A nanobody against a CPXCG motif-containing cysteine-rich protein

The surface this nanobody covers lies on a small CPXCG motif-containing cysteine-rich protein from Eubacteriales. It has two parts: a loop where a methionine follows two charged residues, and a later stretch in which two strand segments flank a short turn. All structures and binding changes here come from computation, and none has been observed in an experiment.

Target sequence: MIKLSSKVQCPYCGENFIVSCNDYVIDESSYEREMGEEIEYTIECEEYACPVCHRHFIFSGSIWEYPVGCENHNEIIVKPYEDYTDIE

Starting nanobody: QVQLQESGGGVVGPGGSLRLACAFSGRAADNYIVAWFRQTPGEERDFVAAINWAGPSTSYGDFVEGRFTITRDNAKNTVNLQMNFLKPEDTADYYCAAVEINPDHDSPDYWGQGTQVTVSS

This is the structural model for those sequences.
Amino acid sequence: MIKLSSKVQCPYCGENFIVSCNDYVIDESSYEREMGEEIEYTIECEEYACPVCHRHFIFSGSIWEYPVGCENHNEIIVKPYEDYTDIE
Amino acid sequence: QVQLQESGGGVVGPGGSLRLACAFSGRAADNYIVAWFRQTPGEERDFVAAINWAGPSTSYGDFVEGRFTITRDNAKNTVNLQMNFLKPEDTADYYCAAVEINPDHDSPDYWGQGTQVTVSS
Repeated sequence: MIKLSSKVQCPYCGENFIVSCNDYVIDESSYEREMGEEIEYTIECEEYACPVCHRHFIFSGSIWEYPVGCENHNEIIVKPYEDYTDIE
Repeated sequence: QVQLQESGGGVVGPGGSLRLACAFSGRAADNYIVAWFRQTPGEERDFVAAINWAGPSTSYGDFVEGRFTITRDNAKNTVNLQMNFLKPEDTADYYCAAVEINPDHDSPDYWGQGTQVTVSS
């Protein structure tokens, strides 16, 4: 598994930082292309502490590897942990 | 349309160095990852290195073990692979390739013609 990371913004304090996503992979799927497999890593972290304000948030989404060995792009969404209602 | 042309291959002794270059032309490079692959006869292509043109990220195959460095030159629209401490196992055809960021399933990948690197004792 390659190094998976994403830049995120804390939904509480607005601080930007990079999270390592390798421990939060819940699924892998692949699609065969000319340079080998494009791999989609499904990411879900249900509770992550902001390093600045120490409040917890959720991040989830996907990170793609293509070509092999290289992170192509990601689509990671951040949400407040404490409340899933429309309070944002 | 993207076009790629490799250069810099040749013959060196063990422990030697070579610098490969990949000239990128056609569309703007910032929508692509540029990668090097290598292939020996009868084997599948092996990933060597990649660089995201728009960002600072690089990746290397495990066999590289810190011996190769991929860089880009935006002014010359080239990607370079500095290869140091070459071993006979590094003998292969080296291919430059371009991969679109966030490709559709129908998006084409682009390949150069290859350049031979031979490390002989």

Residues are numbered sequentially along each chain, not by an antibody scheme. Substitutions are always in the binder, and each variant is made from and compared with the baseline, the best design so far.

The binder's CDR3 residues Glu100 and Ser107 hydrogen-bond through their backbones to target Asn72 and Arg33, respectively. What does E100K+S107G do?

Result: Predicted affinity is lower, and the variant has no reliable pose. Backbone bonds need no particular side chain, but a reversed charge or a flexible glycine may disturb the loop that presents them.

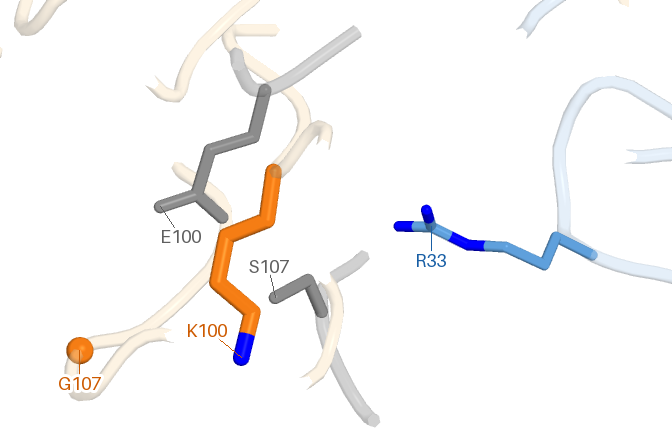
E100K+S107G near target Arg33, with old side chains in gray, new ones in orange and target residues in blue. The close-ups each come from a single predicted structure, whose polar contacts are dashed; the text follows the consensus of the predictions, so the two can differ.

In CDR2, Ala50 rests against target Cys70, while CDR3 Ile101 only grazes target Asn72 and His73. How does A50F+I101L fare?

Result: It is predicted to bind far worse and cannot be placed with confidence. A phenyl ring may be too large for the space alanine occupies, though the leucine could contribute.

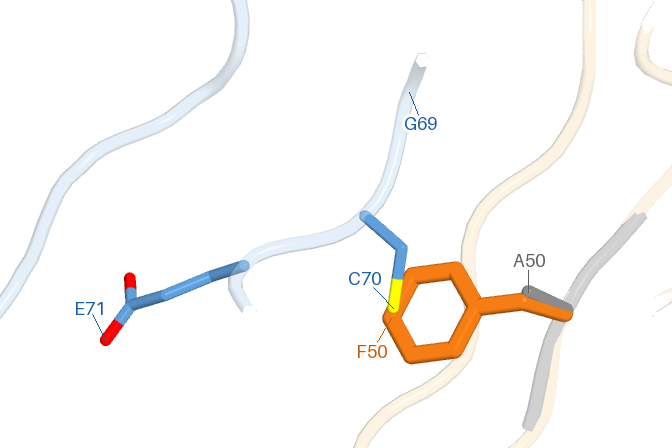
A50F beside target Gly69, Cys70 and Glu71.

Pro103 in CDR3 leans on target Arg33, which its neighbor Asp104 just brushes. What follows from P103S+D104Q?

Result: The variant is predicted to bind worse, with an uncertain pose. Removing proline may loosen the loop, and glutamine gives up a negative charge near the arginine. Either could matter.

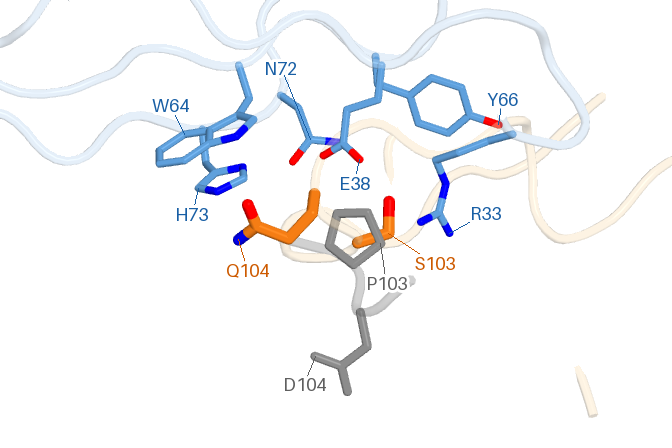
P103S+D104Q with target residues including Arg33, Trp64 and Tyr66.

CDR3 Val99 sits against target Met35, Tyr66 and Pro67, and His105 against target Tyr31. What happens with V99L+H105N?

Result: Predicted affinity falls, and no trustworthy pose emerges. Leucine reaches farther than valine and may crowd this hydrophobic patch, while asparagine has no ring to offer the tyrosine.

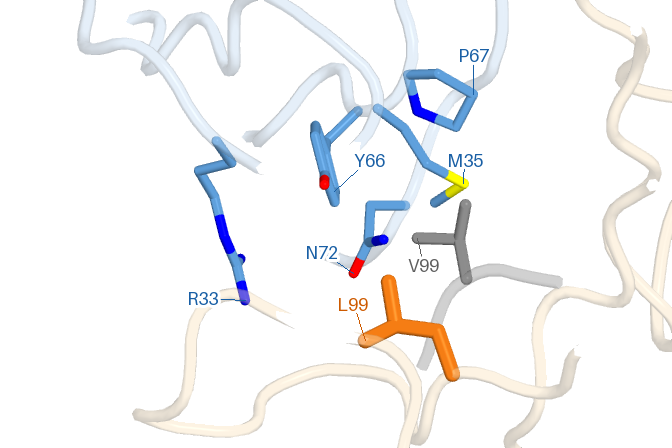
V99L among target Met35, Tyr66 and Pro67.

Take Val99 again, on the same patch, along with Asn102, which hydrogen-bonds to target Asn72 through its backbone and both bonds to and lies against target His73. What about V99T+N102R?

Result: Predicted affinity is higher, and this variant becomes the baseline. Thr99 keeps target Met35 and Tyr66 but lets go of Pro67. Arg102 lies against His73 and makes backbone hydrogen bonds to both it and Asn72, while binder Ser59 gains packing on target Gly69. Threonine preserves valine's branched shape, and arginine's long side chain may suit the strand, but neither can be credited alone.

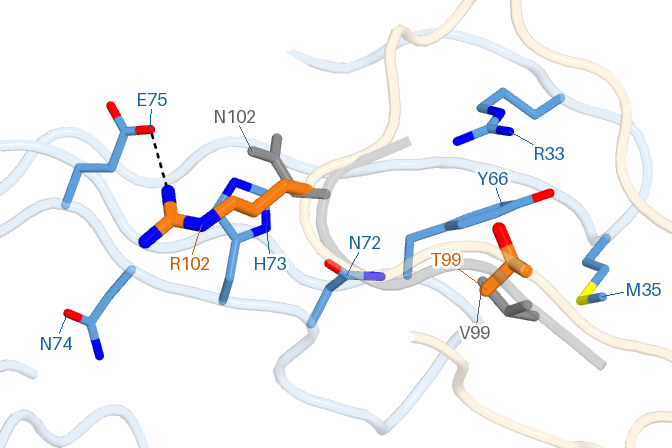
V99T+N102R with target Met35, Tyr66, Asn72 and His73.

Arg102 now holds target Asn72 and His73, and Ser107 has its backbone bond to target Arg33. Where does R102H+S107I lead?

Result: Predicted affinity is much lower. The nanobody takes a different pose, in which neither new residue keeps a lasting contact with the target. Both ends of this CDR3 segment seem to have lost their hold.

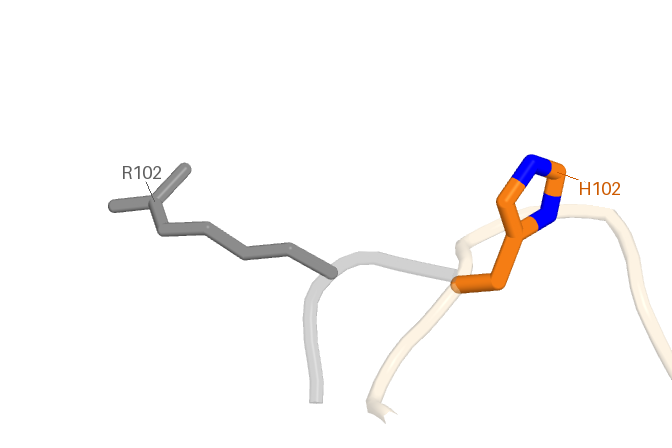
Close-up of R102H.

Suppose the same two residues, with those bonds to target Asn72, His73 and Arg33, receive smaller side chains. How does R102T+S107A compare?

Result: It is predicted to bind far worse, and its placement is unresolved. Threonine may be too short to replace arginine along the strand, though this pair does not isolate that effect.

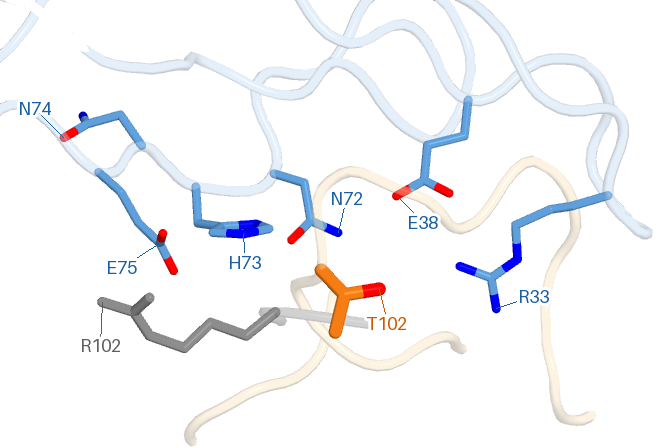
R102T near target Asn72, His73 and Glu75.

CDR2 Asn52 lightly touches target Glu71 and Asn72, and CDR3 Pro108 lightly touches target Glu34. What comes of N52F+P108V?

Result: The variant is predicted to bind worse. Phe52 packs against target Pro67 and Cys70, and Val108 against Glu34, but the pose shifts. Binder Ile33 leaves target Pro67, Cys70 and Asn72 for Met35, and framework Phe37 and Phe47 pick up target Glu34 and Met35, respectively. The new ring appears to take over a patch that isoleucine already served.

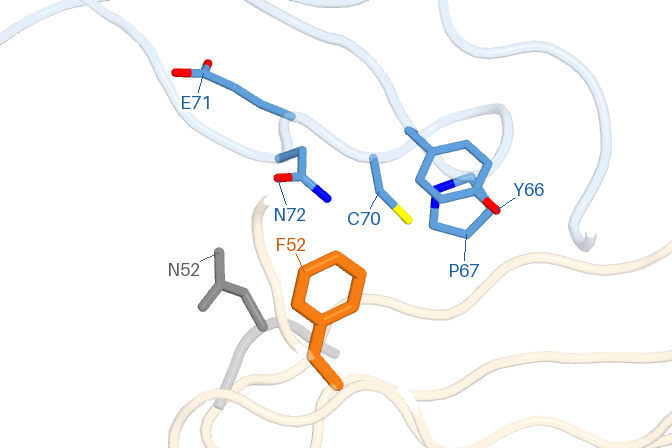
N52F beside target Pro67, Cys70 and Asn72.

In this baseline, Ala50 only skims target Pro67 and Cys70, while Thr99 lies on target Met35 and Tyr66. What is the effect of A50Q+T99V?

Result: Predicted affinity drops sharply. Gln50 meets Pro67, Val99 keeps only Met35, and the nanobody shifts. New contacts include a salt bridge from binder Arg45 to target Glu34, but those of Ile33, Phe47 and Ser59 with target Asn72, Val68 and Gly69 are lost. Since valine served at position 99 in the starting design, the larger residue at 50 is the likelier cause.

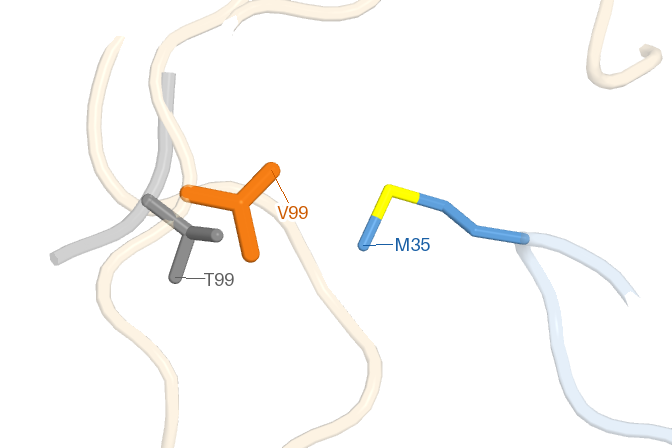
T99V next to target Met35.

CDR2 Ser59 touches target Gly69 and hydrogen-bonds to its backbone, and Asp104 is at the fringe of target Arg33. What does S59G+D104E bring?

Result: Much weaker binding is predicted, without a dependable pose. Glycine has no hydroxyl to offer the target's turn, a plausible cost given that glutamate preserves the charge at 104.

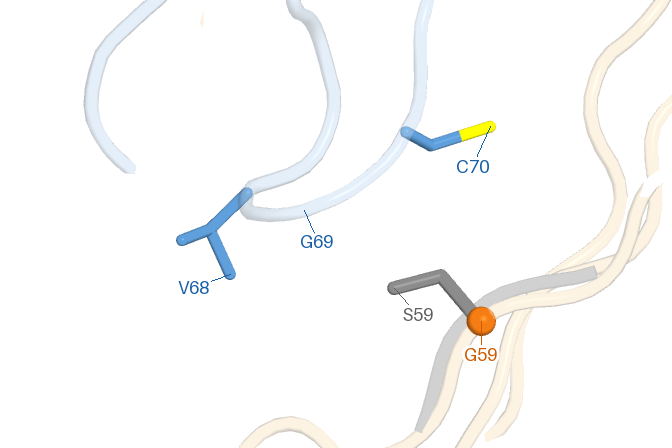
S59G beside target Val68, Gly69 and Cys70.

At the base of CDR3, Ala97 contacts target Met35. Asp109 forms a salt bridge with target Arg33, hydrogen-bonds to Tyr66 and packs against Glu34, Met35 and Tyr66, although Glu34 shares its negative charge. How does A97L+D109N turn out?

Result: It is predicted to bind far worse, and no pose is convincing. Asparagine removes the like-charge pairing but also the possibility of a salt bridge, and leucine may crowd the methionine.

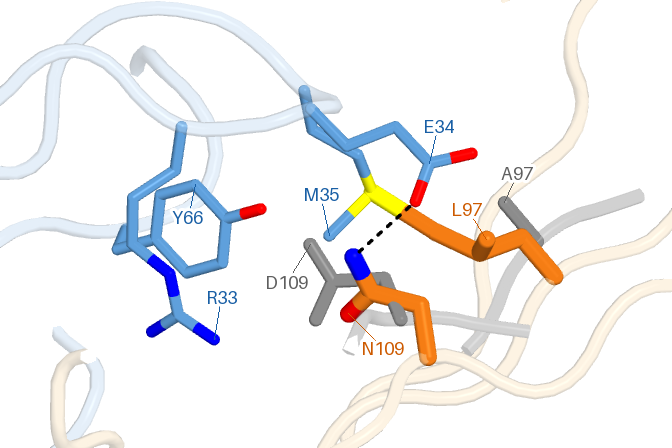
A97L+D109N with target Arg33, Glu34, Met35 and Tyr66.

Consider Ala50, just reaching target Pro67 and Cys70, together with Asp109 and its bonds to target Arg33 and Tyr66. What happens under A50I+D109T?

Result: Predicted affinity is much lower, with the pose left in doubt. Threonine lacks the charge, and isoleucine adds bulk where phenylalanine and glutamine also accompanied large losses. Both may hurt.

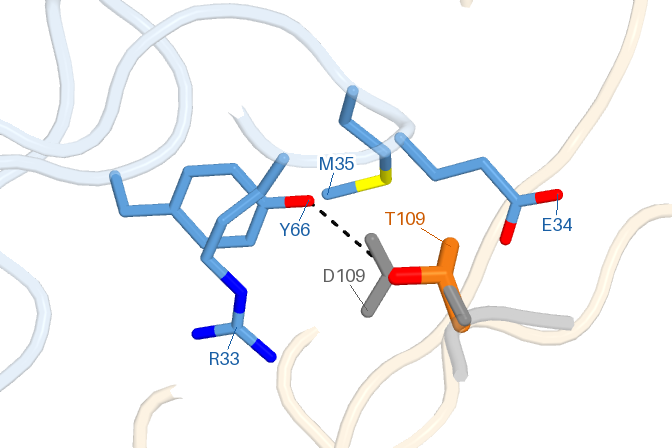
D109T near target Arg33, Glu34, Met35 and Tyr66.

Arg102 lies along target Asn72 and His73, and Asp109 links target Arg33 and Tyr66. What does R102H+D109Y yield?

Result: This variant is predicted to bind far worse and finds no settled pose. Rings replace two charged side chains, and tyrosine probably fits poorly where a compact carboxylate met several partners.

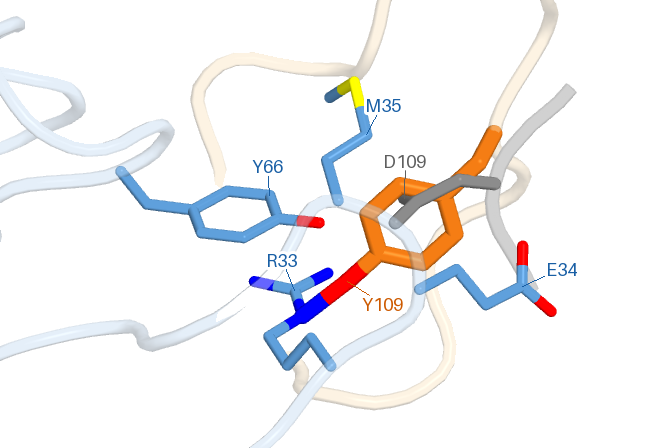
D109Y with target Arg33, Glu34, Met35 and Tyr66.

Within CDR3, Ile101 grazes target Asn72 and His73, and Pro108 grazes target Glu34. What about I101V+P108K?

Result: The variant is predicted to bind better, so both substitutions are carried forward. Val101 remains at the margin and Lys108 has no stable partner. Binder His105 even loses target Tyr31, and Ser107 its bond to Arg33. The contacts do not explain the gain, although a positive charge might suit this acidic target.

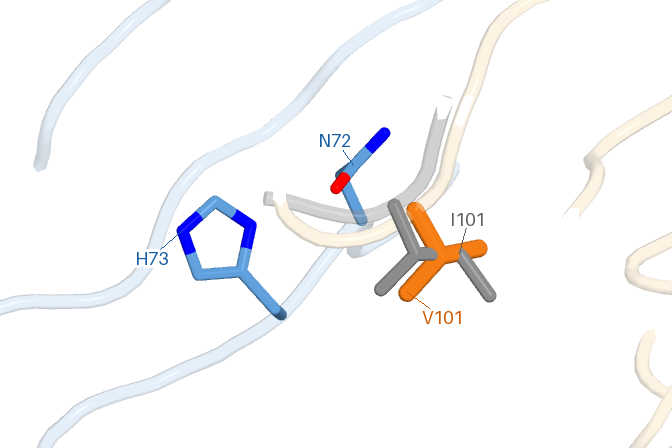
I101V beside target Asn72 and His73.

Glu100 still makes its backbone bond to target Asn72, and Asp109 still engages target Arg33, Glu34, Met35 and Tyr66. How does E100N+D109L do?

Result: A large loss of affinity is predicted, and the pose is unreliable. Leucine can form neither of aspartate's polar bonds, which may be reason enough, but the asparagine's share is unknown.

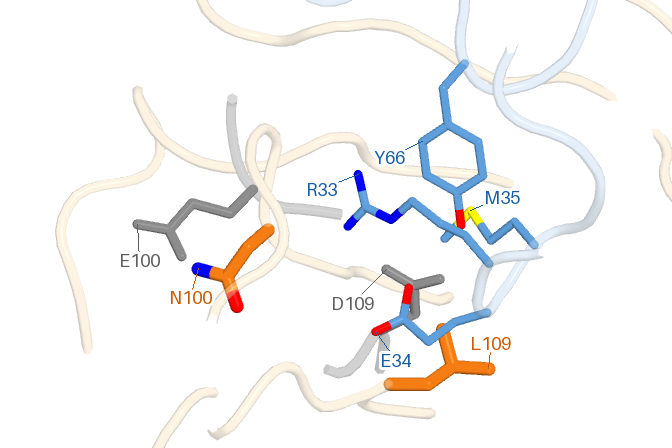
E100N+D109L with target Arg33, Glu34, Met35 and Tyr66.

Val101 is marginal to target Asn72 and His73. In the current baseline, Arg102 has a backbone bond to Asn72, packing on His73 and a salt bridge to target Glu75. What follows from V101P+R102S?

Result: Predicted affinity is lower. Pro101 stays marginal, and Ser102 retains only the backbone bond. Binder Trp53, Thr99 and Pro103 gain contacts with target Asn72, Arg33 and Trp64, respectively, but these apparently do not make up for arginine's reach and charge.

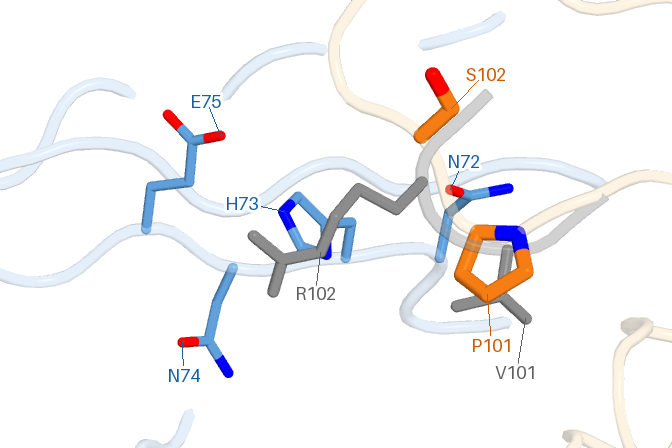
V101P+R102S along target Asn72, His73, Asn74 and Glu75.

Arg102 and Asp109 each form a salt bridge, to target Glu75 and Arg33 respectively, alongside their packing and hydrogen bonds. What is the effect of R102T+D109V?

Result: It is predicted to bind far worse. Thr102 makes backbone bonds to target Asn72 and His73, and Val109 packs on Glu34 and Met35, but both salt bridges and the Tyr66 hydrogen bond disappear. Binder His105 finds target Arg33 and Glu38, while Phe47, Ala97 and Glu100 lose their partners. Packing and backbone bonds seem poor replacements for the charged pairs.

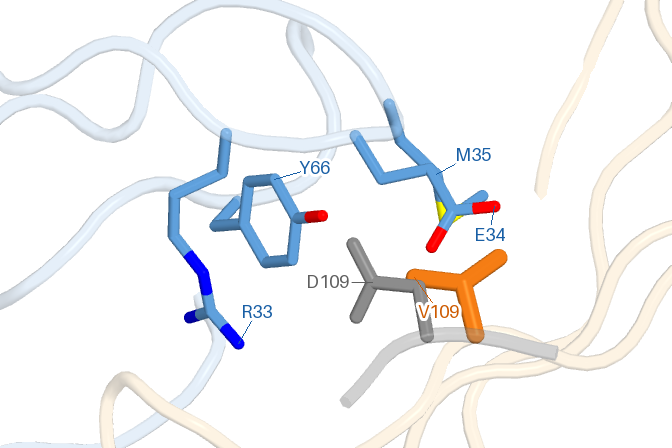
D109V among target Arg33, Glu34, Met35 and Tyr66.

The binder's Ala35, in CDR1, faintly contacts the target's Met35 and Pro67, and Glu100 bonds to target Asn72 through its backbone. Where does A35M+E100D lead?

Result: Predicted affinity falls steeply, and no credible pose is found. There may be no room for a second methionine here, though shortening the acid at 100 could also unsettle CDR3.

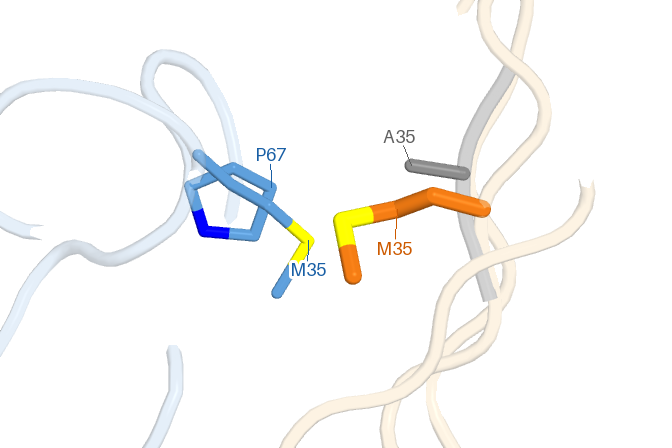
The binder's A35M beside target Met35 and Pro67.

In CDR3, Asp106 has no consistent contact with the target, and Ser107 now only brushes target Arg33. What does D106P+S107A do?

Result: Predicted affinity is higher, making this the new baseline. Pro106 has no regular partner and Ala107 remains at the edge of Arg33, so contacts do not account for the gain. Proline may stiffen the loop, or losing a negative charge may help. The result also suggests that R102T was the costlier half of R102T+S107A, although the baseline differed.

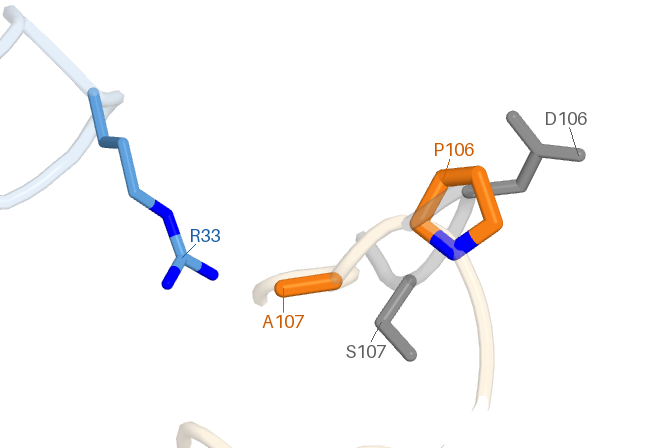
D106P+S107A near target Arg33.

That last variant is the best overall. It carries V99T+I101V+N102R+D106P+S107A+P108K, all in CDR3, and is predicted to bind far better than the starting design, with moderate confidence in the modelled interface.

Final nanobody: QVQLQESGGGVVGPGGSLRLACAFSGRAADNYIVAWFRQTPGEERDFVAAINWAGPSTSYGDFVEGRFTITRDNAKNTVNLQMNFLKPEDTADYYCAATEVRPDHPAKDYWGQGTQVTVSS

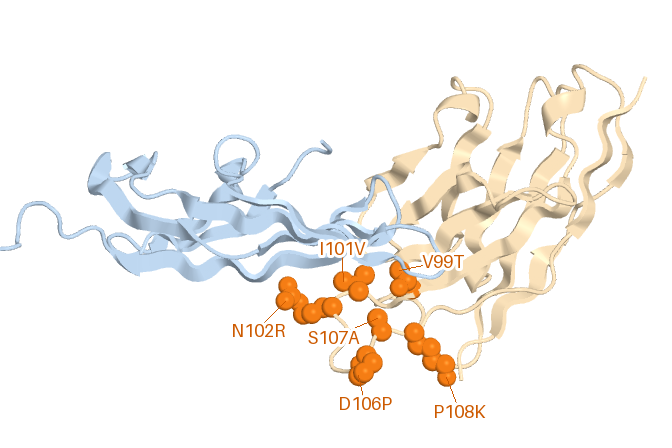
The final complex, with the target in pale blue, the binder in pale orange and side chains that differ from the start as orange spheres.

What, then, does this target want? Because substitutions always came in pairs, each positional preference is an inference. The predictions favor a snug enclosure for target Met35, formed by binder Phe37, Ala97, Thr99, Asp109 and Trp111. Next to it, binder Ile33 covers target Pro67, Cys70 and Asn72, Phe47 covers Val68, and Ser59 supplies a small polar side chain that, in the final design, bonds to the backbone of Val68.

They also favor two charged anchors. Binder Asp109 pairs with target Arg33 and hydrogen-bonds to Tyr66, and every variant replacing it is predicted to bind far worse despite removing a like charge beside Glu34. Binder Arg102 lies along target His73 and reaches Glu75, while its backbone and that of Glu100 bond to Asn72.

The predictions argue against extra bulk at binder positions 35, 50, 52, 97 and 99, against losing the hydroxyl at 59, and against replacing Glu100, Arg102 or Asp109. They leave the most room for change at the lightly engaged CDR3 positions 101 and 106 to 108, where valine, proline, alanine and lysine are the favored combination.